The target is an anti-sigma factor antagonist from Eubacteriales Family XIII, possibly a single domain of the full protein. Its site is a largely helical surface with a small contribution from loops.

Target sequence: MSLKIQSKFNEELEKWDFVAAGEVDISTAPQLRELLNGAYQEKKADILIHMDDLTYIDSTGLGVIIGAFGRMQENKNKITLINPKENIKKLLSITSLDRILCSEI

The binder was a nanobody, with this starting sequence: QVQLVESGGGLVQPGGSLRLSCVDSRSTSNYFASNWYRQAPGKERELVAALYENGFTLYADSVKGRFTISRDNAKNTVYLQMRDLKPEDTAVYYCNLLITRGLEEGPWGQGTQVTVSS

Predicted structure:
């Protein structure tokens, strides 16, 4: 309802491009989890999550991202959050997740 | 008012071990993140280790392999096990617990001094 995700493997970068729009909360977080896990199972690669149109994420959503990142450590793959809005940047900072989920520098 | 009490610091020789403890007297079982920071004289406070609610851990590169963060939920206590201590680890160590609801930075305690010196 409040979350739309599109994913595509970027052949040039050899990375997954995810575009997330709307809100990630307890009701929508399972959708994000399923899509992240499915993409990584299909092809072990880094994941880029474009957040230009993501307006909200809570601890449940952040937990999904951390869980996926933790499972990807086995292959030294990373998740990178691209263009998070200011409210989300603040959450990444206070949780110290900006240190591992590299937003644009 | 949240009251965090850090303990377990002291004077130790290089190569030694210490275990730091952080107790939240206002007990809650729902922390999104449990963090240890340290601040050496003349330096900014830096993250040392983090433990997230799903079990994922993060360590500063300078302590990776030597420090271990853990949590005992029954005692509402977060630990930092420090091994193979080096003079560079000398600092005041602080814990910080982020409650799941709100994801707000909580107050800081007084910290516990760790001094590594021969």
């Amino acid at each position: 309802m409040s979350l739309k995700i599109q994913s595509k493997f970027n052949e040039e970068l050899e990375k997954w491009d995810f575009v997330a729009a709307g809100e990630v909360d307890i009701s929508t977080a399972p959708q994000l989890r399923e899509l992240l896990n499915g993409a990584y199972q299909e092809k072990k690669a880094d994941i880029l999550i474009h957040m230009d149109d993501l307006t909200y994420i809570d601890s449940t959503g952040l937990g999904v991202i951390i869980g996926a990142f933790g499972r990807m450590q086995e292959n030294k793959n990373k998740i990178t959050l691209i263009n998070p809005k200011e409210n989300i940047k603040k959450l990444l900072s206070i949780t110290s997740l900006d240190r591992i989920l590299c937003s644009e520098i | 008012q949240v009251q965090l009490v850090e303990s377990g610091g002291g004077l130790v020789q290089p190569g030694g071990s210490l275990r730091l403890s952080c107790v939240d007297s206002r007990s809650t079982s729902n922390y999104f993140a449990s963090n240890w920071y340290r601040q050496a004289p003349g330096k900014e406070r830096e993250l040392v280790a983090a433990l997230y609610e799903n079990g994922f851990t993060l360590y500063a590169d300078s302590v990776k392999g030597r420090f271990t963060i853990s949590r005992d939920n029954a005692k509402n206590t977060v630990y930092l096990q420090m091994r193979d201590l080096k003079p560079e680890d000398t600092a005041v160590y602080y814990c910080n617990l982020l409650i799941t609801r709100g994801l707000e930075e909580g107050p800081w305690g007084q910290g516990t001094q760790v001094t590594v010196s021969s």

Numbering is sequential along each chain and follows no antibody scheme. All structures were predicted, and every outcome came from comparing modelled interfaces, with nothing measured. Each trial made substitutions in the incumbent, the best binder so far, and was judged against it.

## Trial 1

F32I+L103G was computed to be strongly unfavorable. The binder's Phe32, in CDR1, had lain against target Ser59, Leu62, Ile66, Thr95 and Leu97, while its Leu103, in CDR3, had touched Ser59 and Leu91. The variant could not be placed reliably. Both substitutions removed nonpolar bulk, but their effects could not be separated.

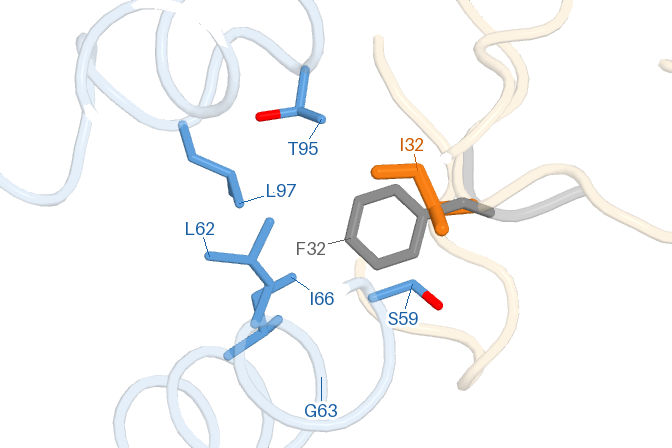
F32I (old side chain gray, new orange) near target Ser59, Leu62 and Ile66 (blue), with the variant overlaid on the earlier pose. Throughout, dashed lines are the polar contacts of just the one model drawn; the discussion ignores those that don't recur across predictions.

## Trial 2

A33V was computed to be favorable and became the incumbent. Alanine at this CDR1 position had made no consistent contact, whereas valine reached target Thr95, probably filling a small gap with its two methyl groups. The binder's Asn35 also gained a hydrogen bond to target Ser96, and its Leu98 reached Ile94, although its Asn54 slipped off Ile66.

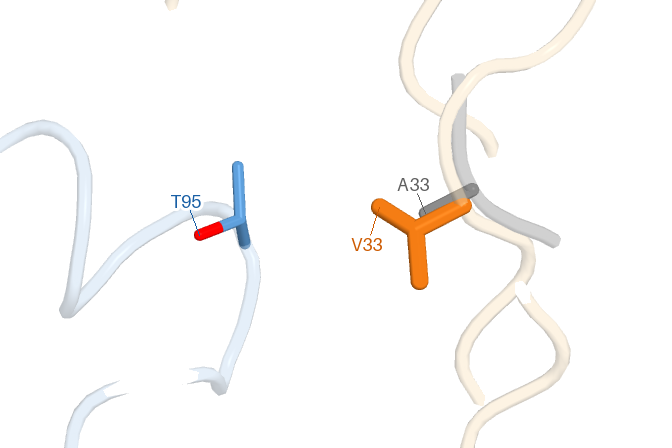
A33V beside target Thr95.

## Trial 3

The pair V33G+L98F was computed to be unfavorable. Glycine gave up the new contact with target Thr95. In CDR3, Phe98 still touched Thr95 but lost leucine's contact with Ile94, and the backbone of binder Thr100 lost a hydrogen bond to target Ser59. A reopened gap, an ill-fitting ring or both could have been responsible.

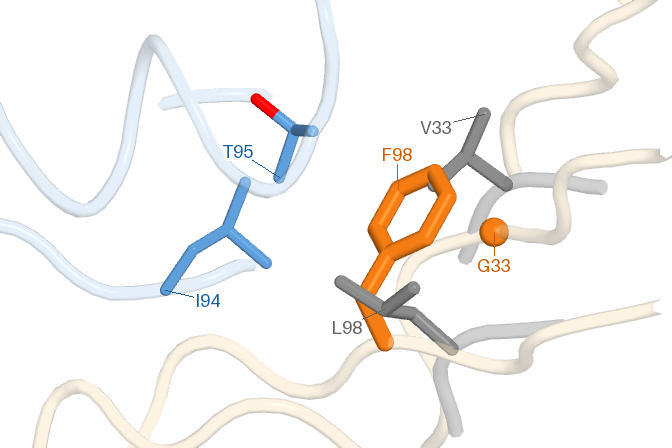
V33G+L98F with target Ile94 and Thr95.

## Trial 4

On its own, Y52Q was computed to be highly unfavorable. The binder's Tyr52, in CDR2, had rested on target Ile66 and Leu97 and hydrogen-bonded to the backbone of Thr95. With glutamine, no dependable binding pose emerged. A flexible amide can form hydrogen bonds, but presumably could not replace the ring's broad nonpolar face.

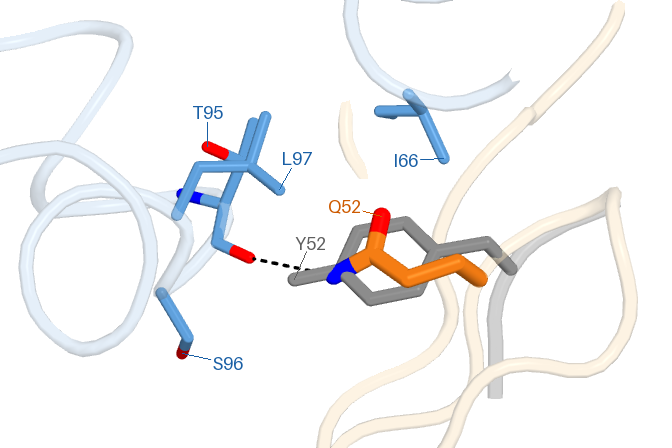
Y52Q among target Ile66, Thr95, Ser96 and Leu97.

## Trial 5

L58Y+L98V was computed to be strongly favorable, and both substitutions were carried forward. In CDR2, Leu58 had touched target Arg99 and Ile100, while Tyr58 touched only Ile100. In CDR3, Val98 kept target Ile94 but released Thr95. The binder's Tyr52 newly reached Ile100. These contacts did not explain so large a gain, and neither substitution was tested alone.

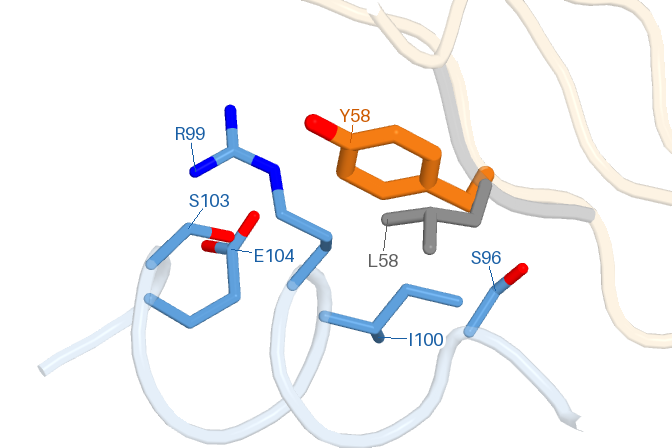
L58Y near target Ser96, Arg99 and Ile100.

## Trial 6

Combining N35V+Y52N was computed to be very unfavorable. The model found no trustworthy arrangement of the two chains. Valine could not supply the hydrogen bond from binder Asn35 to target Ser96, and asparagine was probably too short and polar to cover target Ile66, Leu97 and Ile100 as Tyr52 had.

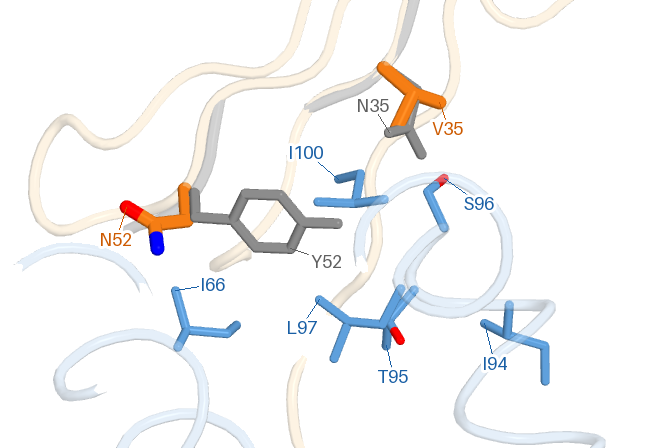
N35V+Y52N near target Ile66, Ser96, Leu97 and Ile100, with the variant overlaid on the earlier pose.

## Trial 7

F32M+N54Y was computed to be unfavorable by a wide margin. Met32 kept target Ser59, Ile66 and Thr95 but lost Leu62. In CDR2, Tyr54 settled on target Ile66 and Gly67, which asparagine had only grazed. Meanwhile, binder Tyr52 left Ile66 and moved its hydrogen bond from the Thr95 backbone to that of Ser96. The added ring may have displaced its neighbor, or methionine may have fitted poorly.

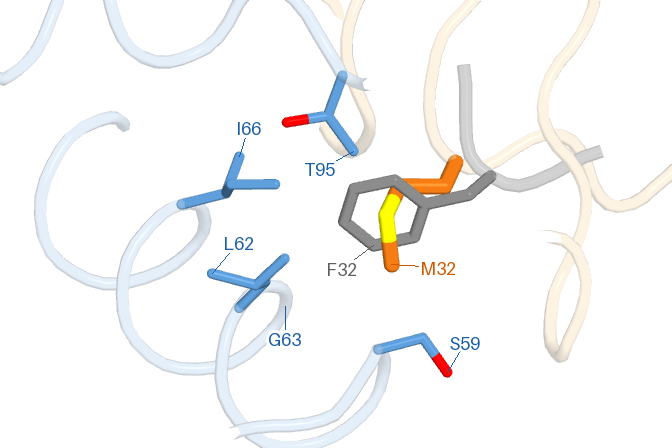
F32M near target Ser59, Leu62, Ile66 and Thr95.

## Trial 8

The single substitution F32T was computed to be strongly unfavorable. Threonine only brushed target Ser59 and Thr95, abandoning Leu62 and Ile66. The binder's Leu103 shifted from Thr95 to Leu62, evidently without compensating. This isolated position 32 and suggested that a large nonpolar side chain was needed to span the patch.

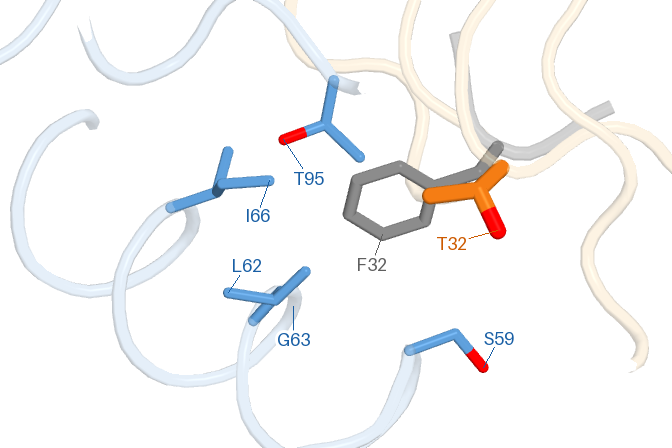
F32T facing target Ser59, Leu62, Ile66 and Thr95.

## Trial 9

For N35L+Y52V, the effect was computed to be highly unfavorable. The complex again had no reliable pose. Both new side chains were nonpolar, so neither could reproduce the hydrogen bonds to target Ser96 and the Thr95 backbone. Valine also lacked tyrosine's reach. The cost of changing binder Asn35 remained unknown, since position 52 had changed with it both times.

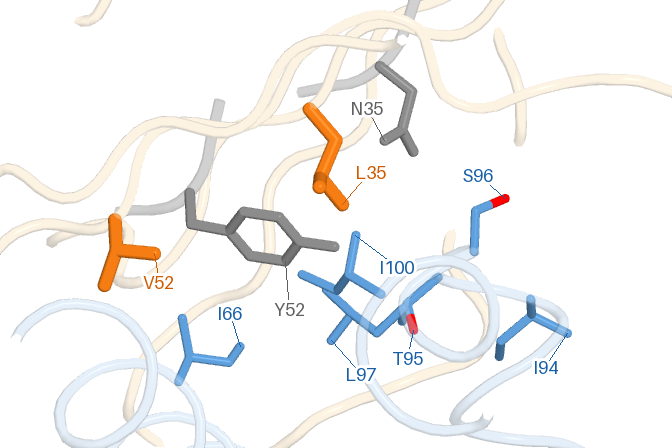
N35L+Y52V near target Ile66, Thr95, Ser96 and Leu97.

## Trial 10

L103S was computed to be unfavorable. Leucine had packed against target Ser59, Leu91 and Thr95, whereas serine made only glancing contact with Leu91 and Ile94. The small, polar side chain probably left nonpolar surface uncovered, though the penalty was less than for threonine at binder position 32.

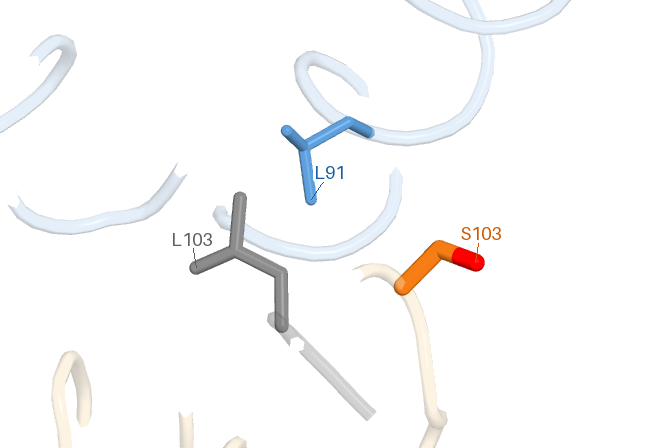
L103S beside target Leu91, with the old binder overlaid on the new pose.

## Trial 11

Together, F56L+L103G were computed to be unfavorable. The binder's Phe56, in CDR2, had spanned target Ile66, Phe69, Gly70, Gln73 and Ile100, but leucine retained only Phe69. Gly103, like serine before it, scarcely reached target Leu91 and Ile94. The binder's framework residue Tyr37 also lost its hydrogen bond to target Ser96.

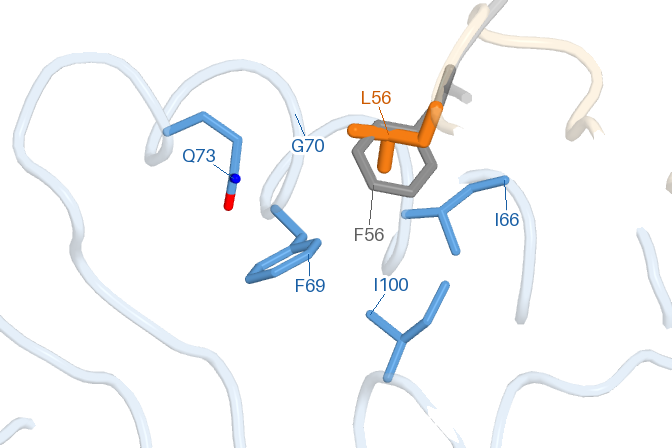
F56L near target Ile66, Phe69, Gln73 and Ile100.

## Trial 12

Alone, F56L was computed to be about neutral, and the incumbent stayed. Leucine touched only target Phe69 and Gln73, but binder Phe32 traded Ser59 for Leu97, and binder Tyr52 gained hydrogen bonds to the backbone of target Ser96 and Leu97. These adjustments may have offset the lost packing. The comparison pointed to L103G as the likely liability in trial 11.

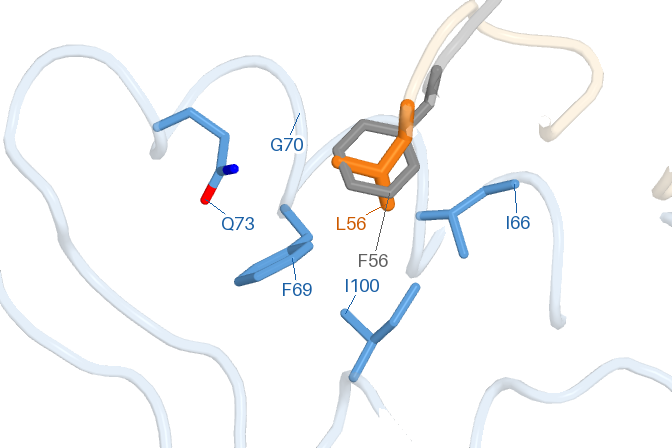
F56L with target Ile66, Phe69, Gly70, Gln73 and Ile100.

## Trial 13

F32D+Y58N was computed to be very unfavorable. Asp32 retained just a faint contact with target Ser59. Asn58 still touched target Ile100 and added a hydrogen bond to the Ser96 backbone, while binder Leu103 lost Ser59 and Thr95. A short, charged side chain probably suited the nonpolar patch poorly, consistent with F32T, but Y58N may also have contributed.

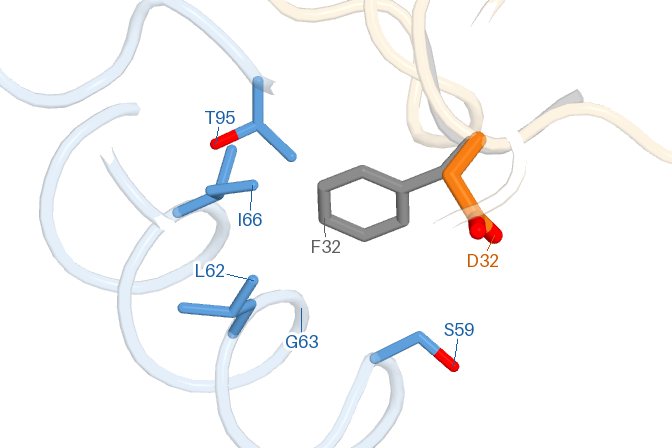
F32D facing target Ser59, Leu62, Ile66 and Thr95.

## Trial 14

With V33I+Y52R, the change was computed to be strongly unfavorable. Ile33 touched target Thr95 as valine had. Arg52 kept target Ile66 but lost Leu97, Ile100 and the hydrogen bond to the Thr95 backbone. Those losses made the charged arginine the likelier cause, although isoleucine was not tested separately.

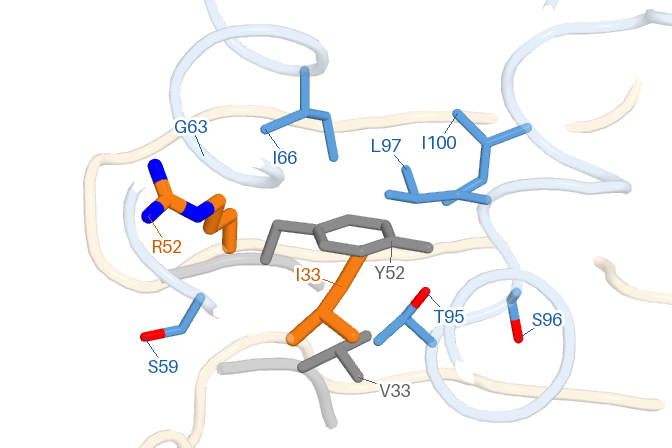
V33I+Y52R near target Ile66, Thr95, Leu97 and Ile100.

## Trial 15

Y52F+L103R was computed to be unfavorable. Phe52 preserved the packing on target Ile66, Leu97 and Ile100 but, lacking a hydroxyl, lost the hydrogen bond. Arg103 left target Ser59, Leu91 and Thr95 for the target's Tyr56. Either loss could have accounted for the decline.

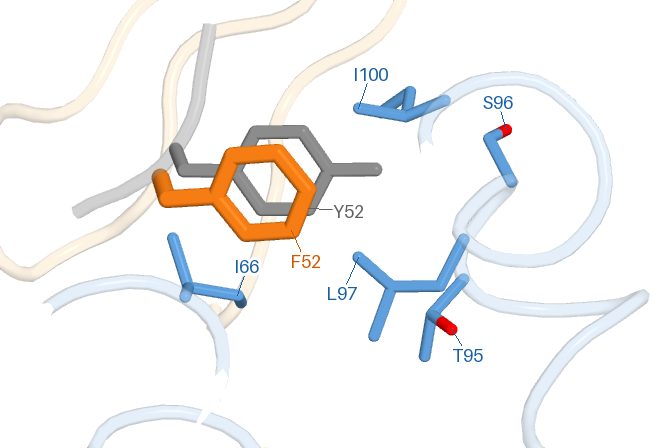
Y52F among target Ile66, Thr95, Leu97 and Ile100.

## Trial 16

By itself, Y52L was computed to be unfavorable. Leucine held target Ile66 and Ile100 but lost Leu97 and the hydrogen bond to Thr95. It cost less than glutamine had in an earlier incumbent, suggesting that nonpolar bulk recovered part of tyrosine's contribution.

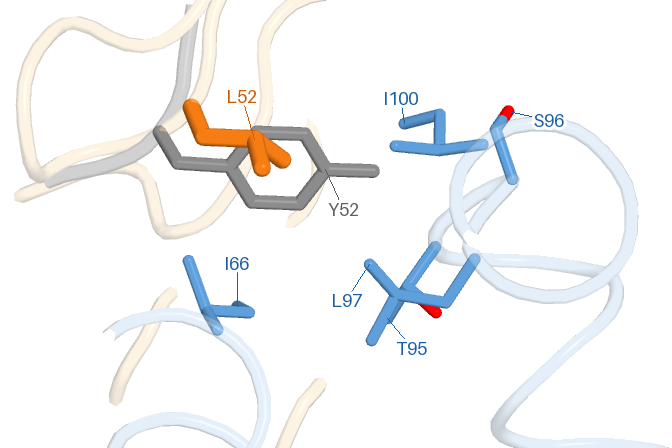
Y52L near target Ile66, Thr95, Leu97 and Ile100.

## What the predictions favored

The best design was that of trial 5, carrying A33V+L58Y+L98V. It was computed to be far more favorable than the start, with a confidently modelled interface.

Final sequence: QVQLVESGGGLVQPGGSLRLSCVDSRSTSNYFVSNWYRQAPGKERELVAALYENGFTYYADSVKGRFTISRDNAKNTVYLQMRDLKPEDTAVYYCNLVITRGLEEGPWGQGTQVTVSS

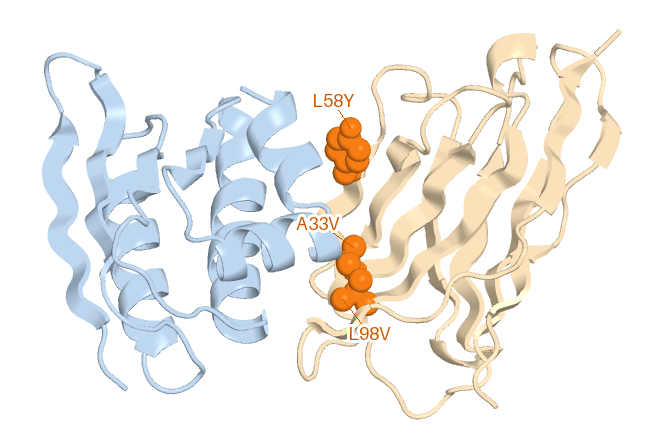
The final complex, with the target pale blue, the binder pale orange and the substituted side chains as orange spheres.

The predictions favored two aromatic anchors on the binder: Phe32 over target Ser59, Leu62, Ile66 and Thr95, and Tyr52 over Ile66, Leu97 and Ile100, with a hydrogen bond to the Thr95 backbone. Every variant that replaced either fared worse.

Around these, they favored a small, branched side chain at binder position 33, against target Thr95, and leucine at 103, against Leu91. Binder Tyr58 and Val98 were supported as a pair, while position 56 accepted phenylalanine or leucine. Binder Asn35 and Tyr37 hydrogen-bonded to target Ser96, though their individual worth went untested.

The choices to avoid, as modelled, were small, polar or charged side chains at binder positions 32, 52 and 103, where the target appeared to need its nonpolar surface covered.